# Nanobody variants against a YubB ferredoxin-like protein

The target is a YubB ferredoxin-like domain-containing protein from Bacillota.

Target sequence: MPNHVTNRLTIIGTEEQVAEVKKFLAYGGEIGTIDFNAITPMPKWVFNGNTLSGVEEEKYGEENCWYRWSINNWGTKWNAYSQPDHRNTADTIYFTTAWSAPLDLMKKLSWIYPNLEFEFAWADEDLGRNIGKVKFQDGVAIEEYEPEGGSREARELFFQIMQATPAEYGMNENYEYVDDEEGGESA

Starting nanobody, with both chains numbered sequentially: QVQLVESGGGLVQAGGSLRLSCAASGFTVSDNDMGWYRQAPGKQRELVAAIFAEGNLKYADFVKGRFTISRGNAKNTVYLQMNSLSVEDTAVYYCATMRPDDSTGEIEPYWGQGTQVTVSS

Structure prediction before any mutation:
Amino acid sequence: MPNHVTNRLTIIGTEEQVAEVKKFLAYGGEIGTIDFNAITPMPKWVFNGNTLSGVEEEKYGEENCWYRWSINNWGTKWNAYSQPDHRNTADTIYFTTAWSAPLDLMKKLSWIYPNLEFEFAWADEDLGRNIGKVKFQDGVAIEEYEPEGGSREARELFFQIMQATPAEYGMNENYEYVDDEEGGESA
Amino acid sequence: QVQLVESGGGLVQAGGSLRLSCAASGFTVSDNDMGWYRQAPGKQRELVAAIFAEGNLKYADFVKGRFTISRGNAKNTVYLQMNSLSVEDTAVYYCATMRPDDSTGEIEPYWGQGTQVTVSS
């Protein structure tokens, strides 16, 4: 099982502009989802069958098989999953990726729609690690924030992205794990 | 060194046609996503059409079948055939791509200088 990365894309524009982007991104027409093929389509000639044995990769070349192609072209191995997410809003789409956030895809989305800003945040399920946020505009990262892994700031960002409380993860208000002996219930 | 040079703009009567060209150097057009954008006075820059490396096409809704993006591999050039032009199509048209920067490896946008298209009524 890969580490699951929660991704949050916020589209900053007019209501009409936001709706247009959501329609462009929609997986099979389902508003509130993202299909990476909308941004960088996987070519029909890419081998998309089972590659576990390595035989097909030797035969076709690694970059011509879905696994390496997806890493190189999407920045993550699978198309977005766990969609639609209950945390979605009118201007925000949540989706899950394996191991890594698709930063280059989000950057390219801002090139496709150069009039809008895109605020993108990600959080690995490994709490407080592989986490950050970036604002993209016109194909360029214009704001970046990637706190040091394991820091209080990284844990704080995690809960902001996940829309969760430290208590739900066994932590106190200072983002520290509660020991059974020290964290005994007072009420 | 990435360079994009647009040509083919000019003055045209409403209902007329123009063909824009974007000559690329420093990379292979057929291996890259290419786009045509436009910016009218007082307006934001907007995508007109894109041709993806694998051959898929995207057109803005306002194109309504009037424009066709294509590429000429022998000349390493991207074209925009514009038909049934109206005054609303008056703008500077830019060719663009996104590619890894040679020094940083980060994917970055590259733009041409633009070519003026003016449609008179």
């Amino acid at each position: 099982m890969p580490n699951h990365v929660t991704n949050r894309l916020t589209i900053i524009g007019t209501e009409e502009q936001v709706a247009e982007v959501k329609k462009f991104l929609a997986y099979g027409g389902e508003i509130g989802t993202i299909d990476f093929n909308a941004i960088t389509p996987m070519p029909k000639w890419v081998f998309n069958g089972n590659t576990l044995s390595g035989v097909e990769e030797e035969k076709y070349g690694e970059e011509n098989c879905w696994y390496r192609w997806s890493i190189n072209n999407w920045g993550t191995k699978w198309n977005a999953y766990s969609q639609p997410d209950h945390r979605n809003t009118a201007d925000t789409i949540y989706f899950t990726t394996a191991w890594s956030a698709p930063l280059d895809l989000m950057k390219k989305l801002s090139w496709i729609y150069p009039n809008l800003e895109f605020e993108f945040a990600w959080a690995d399920e490994d709490l407080g690690r592989n986490i950050g946020k970036v604002k993209f505009q016109d194909g360029v990262a214009i704001e970046e924030y990637e706190p040091e892994g394991g820091s209080r700031e990284a844990r704080e960002l995690f809960f902001q992205i996940m829309q969760a409380t430290p208590a739900e993860y066994g932590m106190n208000e200072n983002y520290e794990y509660v020991d059974d002996e020290e964290g005994g219930e007072s009420a | 060194q990435v360079q994009l040079v647009e040509s083919g703009g000019g003055l045209v009567q409403a209902g007329g046609s123009l063909r824009l060209s974007c000559a690329a150097s420093g990379f292979t057009v057929s291996d890259n996503d290419m786009g045509w954008y436009r910016q009218a006075p007082g307006k934001q820059r907007e995508l007109v059409a894109a041709i993806f490396a694998e051959g898929n096409l995207k057109y803005a809704d306002f194109v309504k079948g009037r424009f066709t993006i294509s590429r000429g591999n022998a000349k390493n050039t991207v074209y925009l055939q514009m038909n049934s032009l109206s005054v609303e199509d008056t703008a500077v048209y830019y060719c663009a791509t996104m590619r890894p920067d040679d020094s940083t490896g980060e994917i970055e946008p590259y733009w041409g200088q633009g070519t003026q298209v003016t449609v008179s009524s």

All structures and effects described here are a model's predictions, plausible but untested by experiment.

## 1. Position 96

What does A to Y at position 96 do, where the binder's CDR3 alanine only grazes target W111?

Predicted affinity falls sharply, and the starting design remains the current lead. The variant has no reliable pose, perhaps because a tyrosine ring needs more room than this site offers.

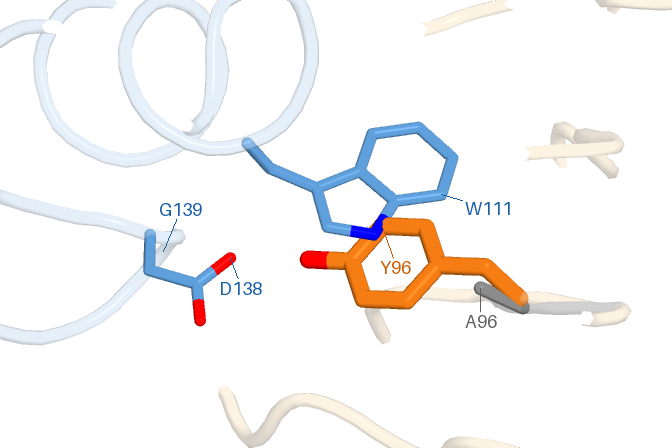
A to Y at position 96, overlaid on the earlier pose, with the old side chain gray, the new one orange and target W111, D138 and G139 blue. Only one of the repeated predictions is pictured each time, with dashes for its possible hydrogen bonds; some don't hold up in repeat predictions, and the text doesn't count them.

## 2. Position 35

In CDR1, binder G35 also just brushes target W111. How does G to I at position 35 fare?

Predicted affinity decreases, so the swap is dropped. The binder cannot be placed with confidence. Isoleucine branches right beside the backbone, which may be an awkward shape here.

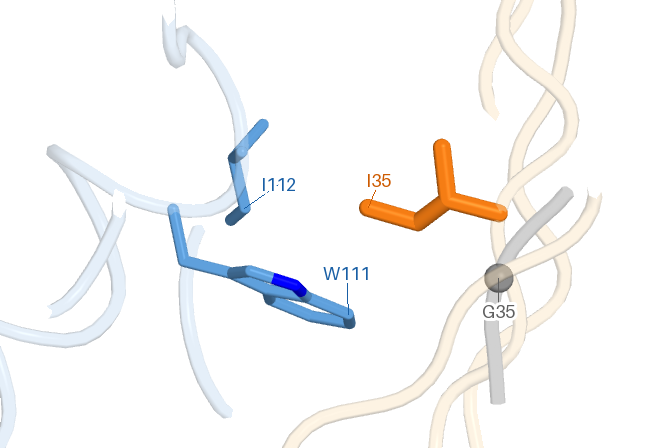
G to I at position 35, beside target W111 and I112.

## 3. Positions 54, 98 and 107

What comes of combining E to Q at position 54, M to N at position 98 and I to L at position 107? Binder E54, in CDR2, rests against target P41 and P43. In CDR3, M98 lies against target K107, K108, W111 and G139, while I107 contacts target D104 and K107, with a backbone hydrogen bond to the latter.

There is a large fall in predicted affinity, and none of the swaps is kept. No dependable pose emerges. Replacing the well-packed methionine with a short polar residue is a plausible cause, but the effects cannot be separated.

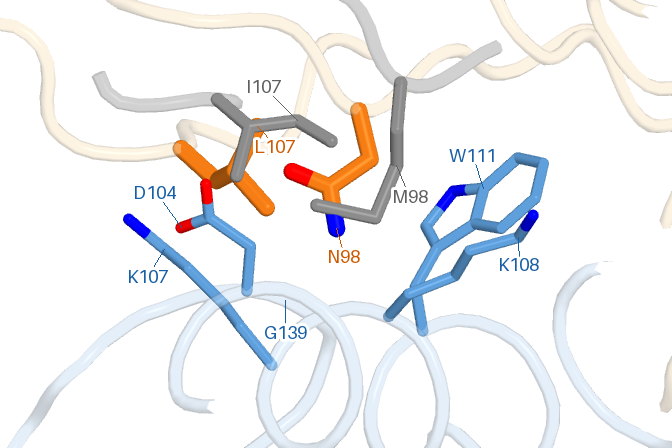
M to N at position 98 and I to L at position 107, with target D104, K107, K108 and W111.

## 4. Position 100

Does P to R at position 100 matter, given that this CDR3 proline has no lasting contact with the target?

Predicted affinity rises, and this variant becomes the current lead. Binder R100 forms a salt bridge with target D104. Elsewhere, binder E106 gains a salt bridge with target K107, and the binder's own framework W111 settles against target W111. Charge pairing probably helps, and removing the proline may also let the loop adjust.

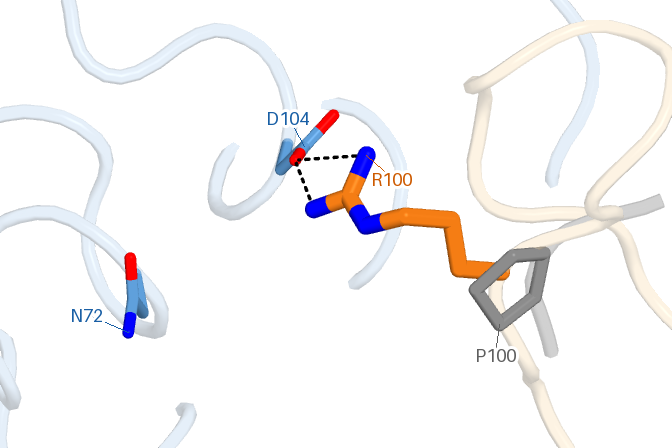
P to R at position 100, near target N72 and D104.

## 5. Position 109

Binder P109, in CDR3, sits against target G139 and V140. What follows from P to V at position 109?

Predicted affinity decreases greatly, so proline stays. The valine contacts target W111 and G139, and target W111 also gains packing from binder D33 and a hydrogen bond from binder Y37. However, the salt bridge from binder E108 to target K107 disappears, as does the contact between the two W111 residues. Proline's rigid ring may hold the loop in a useful shape.

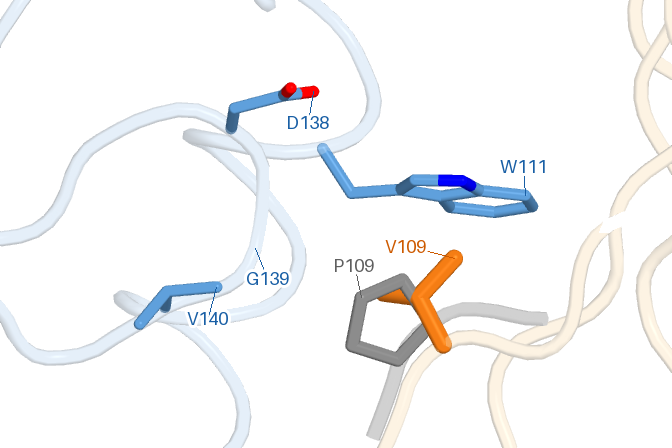
P to V at position 109, with target W111, G139 and V140.

## 6. Position 109

What about P to L at position 109, which puts a longer side chain where proline meets target G139 and V140?

Again predicted affinity falls steeply, and the current lead stands. This time the pose is uncertain. With both valine and leucine doing poorly, proline's backbone constraint seems to matter more than hydrophobic bulk.

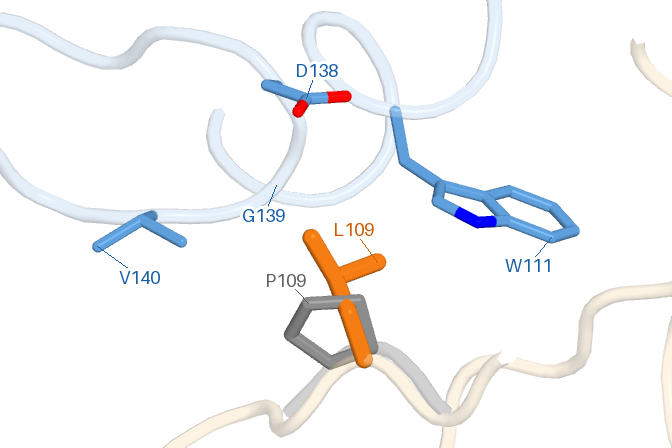
P to L at position 109, overlaid on the earlier pose, with target W111, G139 and V140.

## 7. Position 35

How does G to M at position 35 affect the site where the CDR1 glycine hardly reaches target W111?

Predicted affinity increases, and M35 joins R100 in the current lead. The methionine packs against target W111. Binder P109 moves its contact from target G139 and V140 to that same tryptophan, while binder D33 loses its packing on target K108 but keeps their salt bridge. Flexible, unbranched methionine can probably follow the ring's surface in a way isoleucine cannot.

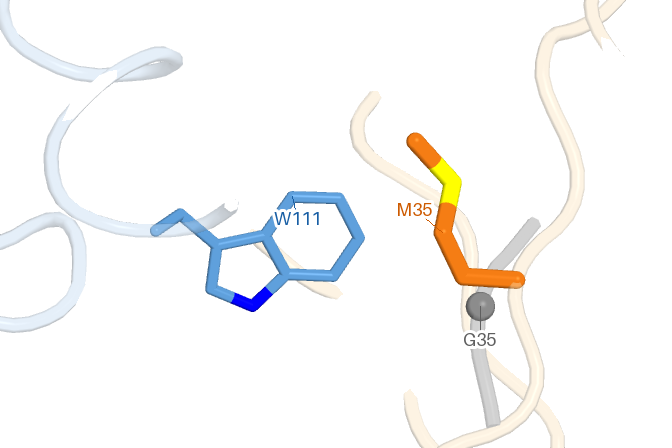
G to M at position 35, beside target W111.

## 8. Positions 52, 54 and 107

What is the joint effect of F to L at position 52, E to W at position 54 and I to V at position 107? In CDR2, F52 leans on target P41, and E54 on target P41 and P43. Binder I107 contacts target D104 and K107, with its backbone hydrogen bond to the lysine.

Predicted affinity falls a long way, and all three swaps are set aside. Without a trustworthy pose, contacts cannot explain why. The lost ring at 52, added bulk at 54 or shorter reach at 107 could each contribute.

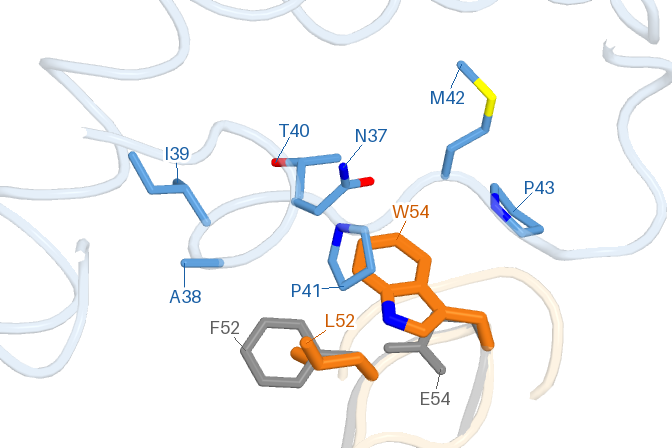
E to W at position 54 and F to L at position 52, overlaid on the earlier pose, along target N37 to P43.

## 9. Position 107

Binder I107 lies against target D104 and K107 and makes a backbone hydrogen bond to K107. What happens when I to E at position 107 adds a charge?

The result is a large decrease in predicted affinity, and the swap is discarded. The glutamate only skims target K108. Binder Y37 gains a hydrogen bond to the backbone of target I112, but binder K58 loses its hydrogen bond to target Y113, and binder R100 its salt bridge with target D104. Glutamate likely gives up nonpolar packing while repelling that aspartate.

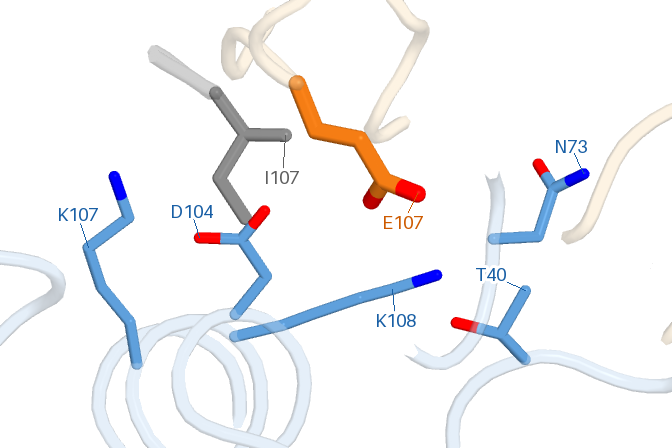
I to E at position 107, with target D104, K107 and K108.

## 10. Position 97

In CDR3, T97 makes only glancing contact with target W111. How does T to Q at position 97 turn out?

Predicted affinity falls heavily, leaving the current lead unchanged. The model finds no convincing placement, so the cause is unclear. A longer polar side chain may sit poorly here.

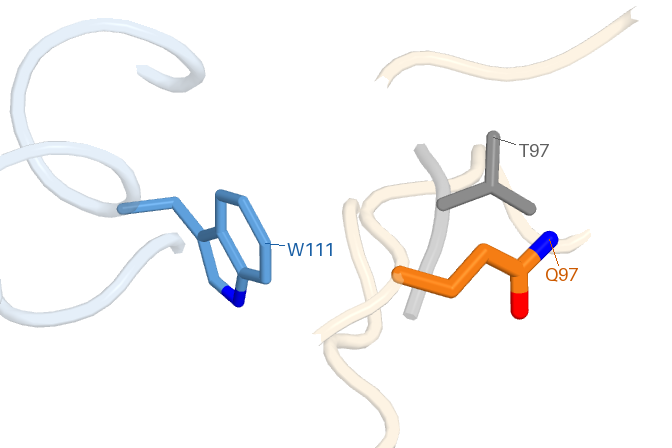
T to Q at position 97, near target W111.

## 11. Position 52

What does F to G at position 52 do, removing the CDR2 ring that rests on target P41?

Predicted affinity decreases sharply, and phenylalanine is retained. The variant has no well-defined pose. Aromatic rings pack well against proline, so losing that surface is a likely cost, although glycine may also loosen the loop.

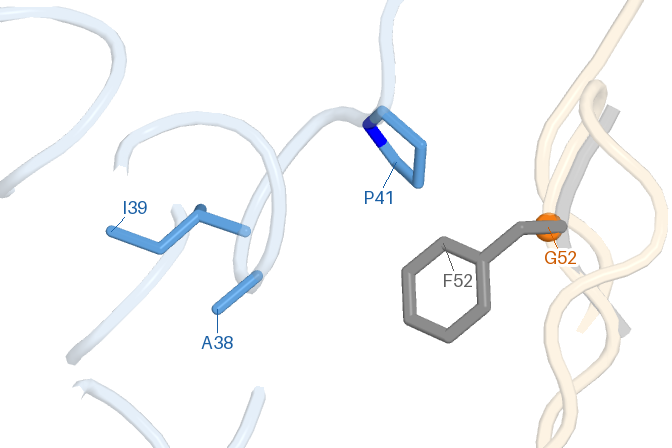
F to G at position 52, overlaid on the earlier pose, with target A38, I39 and P41.

## 12. Position 33

Binder D33, in CDR1, forms a salt bridge with target K108. What is the effect of D to Y at position 33?

A steep fall in predicted affinity keeps aspartate in the current lead. No reliable pose is found. Tyrosine cannot supply the negative charge that pairs with the lysine, and its ring may also crowd the site.

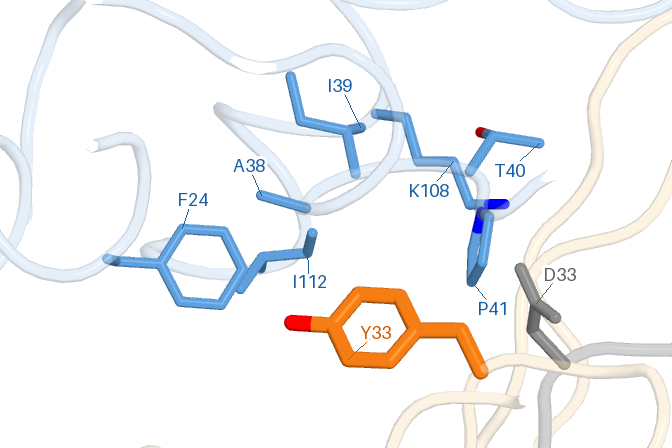
D to Y at position 33, with target F24, P41, K108 and I112.

## 13. Positions 58, 97 and 107

How do K to T at position 58, T to F at position 97 and I to L at position 107 fare together? In CDR2, K58 contacts target F24 and hydrogen-bonds to target Y113. Binder T97 grazes target W111, and binder I107 has its packing on target D104 and K107 and its backbone hydrogen bond.

Predicted affinity rises, and all three swaps enter the current lead. T58 still contacts target F24 but lacks the hydrogen bond, and F97 only brushes target W111. L107 keeps the contact with target D104 and the backbone hydrogen bond to target K107. Binder M35 and Y37 now reach target I112, and binder L47 meets target Y113. This wider nonpolar packing may explain the gain, though no single swap can take the credit.

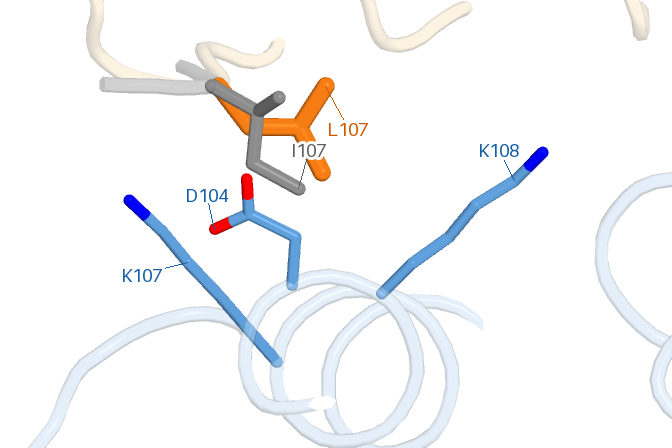
I to L at position 107, with target D104, K107 and K108.

## 14. Position 97

Binder F97 scarcely touches target W111. What does a larger ring, F to W at position 97, bring?

Predicted affinity decreases by a wide margin, so F97 stays. The new tryptophan also only grazes target W111, and binder Y37 gains a hydrogen bond to the backbone of target I112. These contacts do not account for the loss; the ring may be too large to fit within the binder.

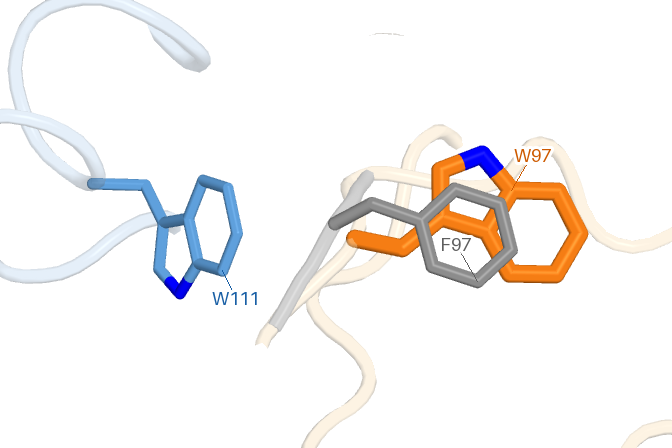
F to W at position 97, near target W111.

## 15. Positions 56, 96 and 106

What results from N to L at position 56, A to V at position 96 and E to W at position 106? In CDR2, N56 has no consistent target contact. In CDR3, A96 now sits against target W111, and E106 forms a salt bridge with target K107.

Predicted affinity falls greatly, and the swaps are not carried forward. The binder takes a different pose, with L56 on target W45, V96 on target W111, and W106 among target L103, K107, F136 and A141. The new packing apparently does not make up for the altered fit and lost salt bridge, but each swap's share is unknown.

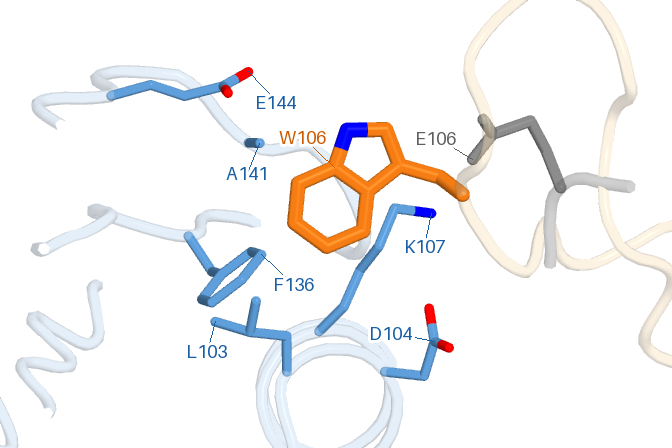
E to W at position 106, with target L103, K107, F136 and A141.

## The resulting design

Variant 13 ranks best overall, with predicted affinity far above that of the start. It carries the new residues M35, T58, F97, R100 and L107.

Final sequence: QVQLVESGGGLVQAGGSLRLSCAASGFTVSDNDMMWYRQAPGKQRELVAAIFAEGNLTYADFVKGRFTISRGNAKNTVYLQMNSLSVEDTAVYYCAFMRRDDSTGELEPYWGQGTQVTVSS

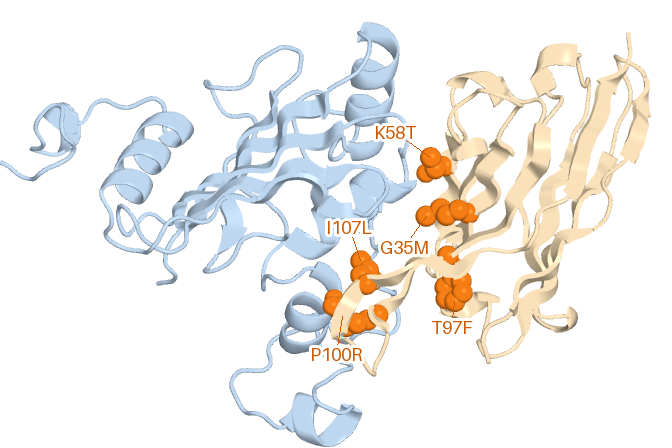
The whole final complex, with the target pale blue, the binder pale orange and side chains that differ from the start as orange spheres.

## What this target wants from a binder

The predictions favor a close nonpolar fit around target W111 and I112. Binder M35 and Y37 contact both, while binder A96, M98, P109 and W111 gather around the tryptophan. Flexible methionine is preferred at binder position 35, small alanine at 96 and proline at 109. An aromatic ring at 52 covers target F24 and P41.

They also favor matching the charges along the target helix: binder R100 with target D104, binder E106 with target K107, and binder D33 with target K108. Binder position 107 suits isoleucine or leucine despite its charged neighbors. The benefit of binder T58, F97 and L107 is seen only as a set.

In the binder, the predictions argue against isoleucine at 35, tyrosine at 33 or 96, glutamine or tryptophan at 97, glutamate at 107, and giving up F52 or P109. Added bulk appears to help only where its shape fits and the salt bridges survive.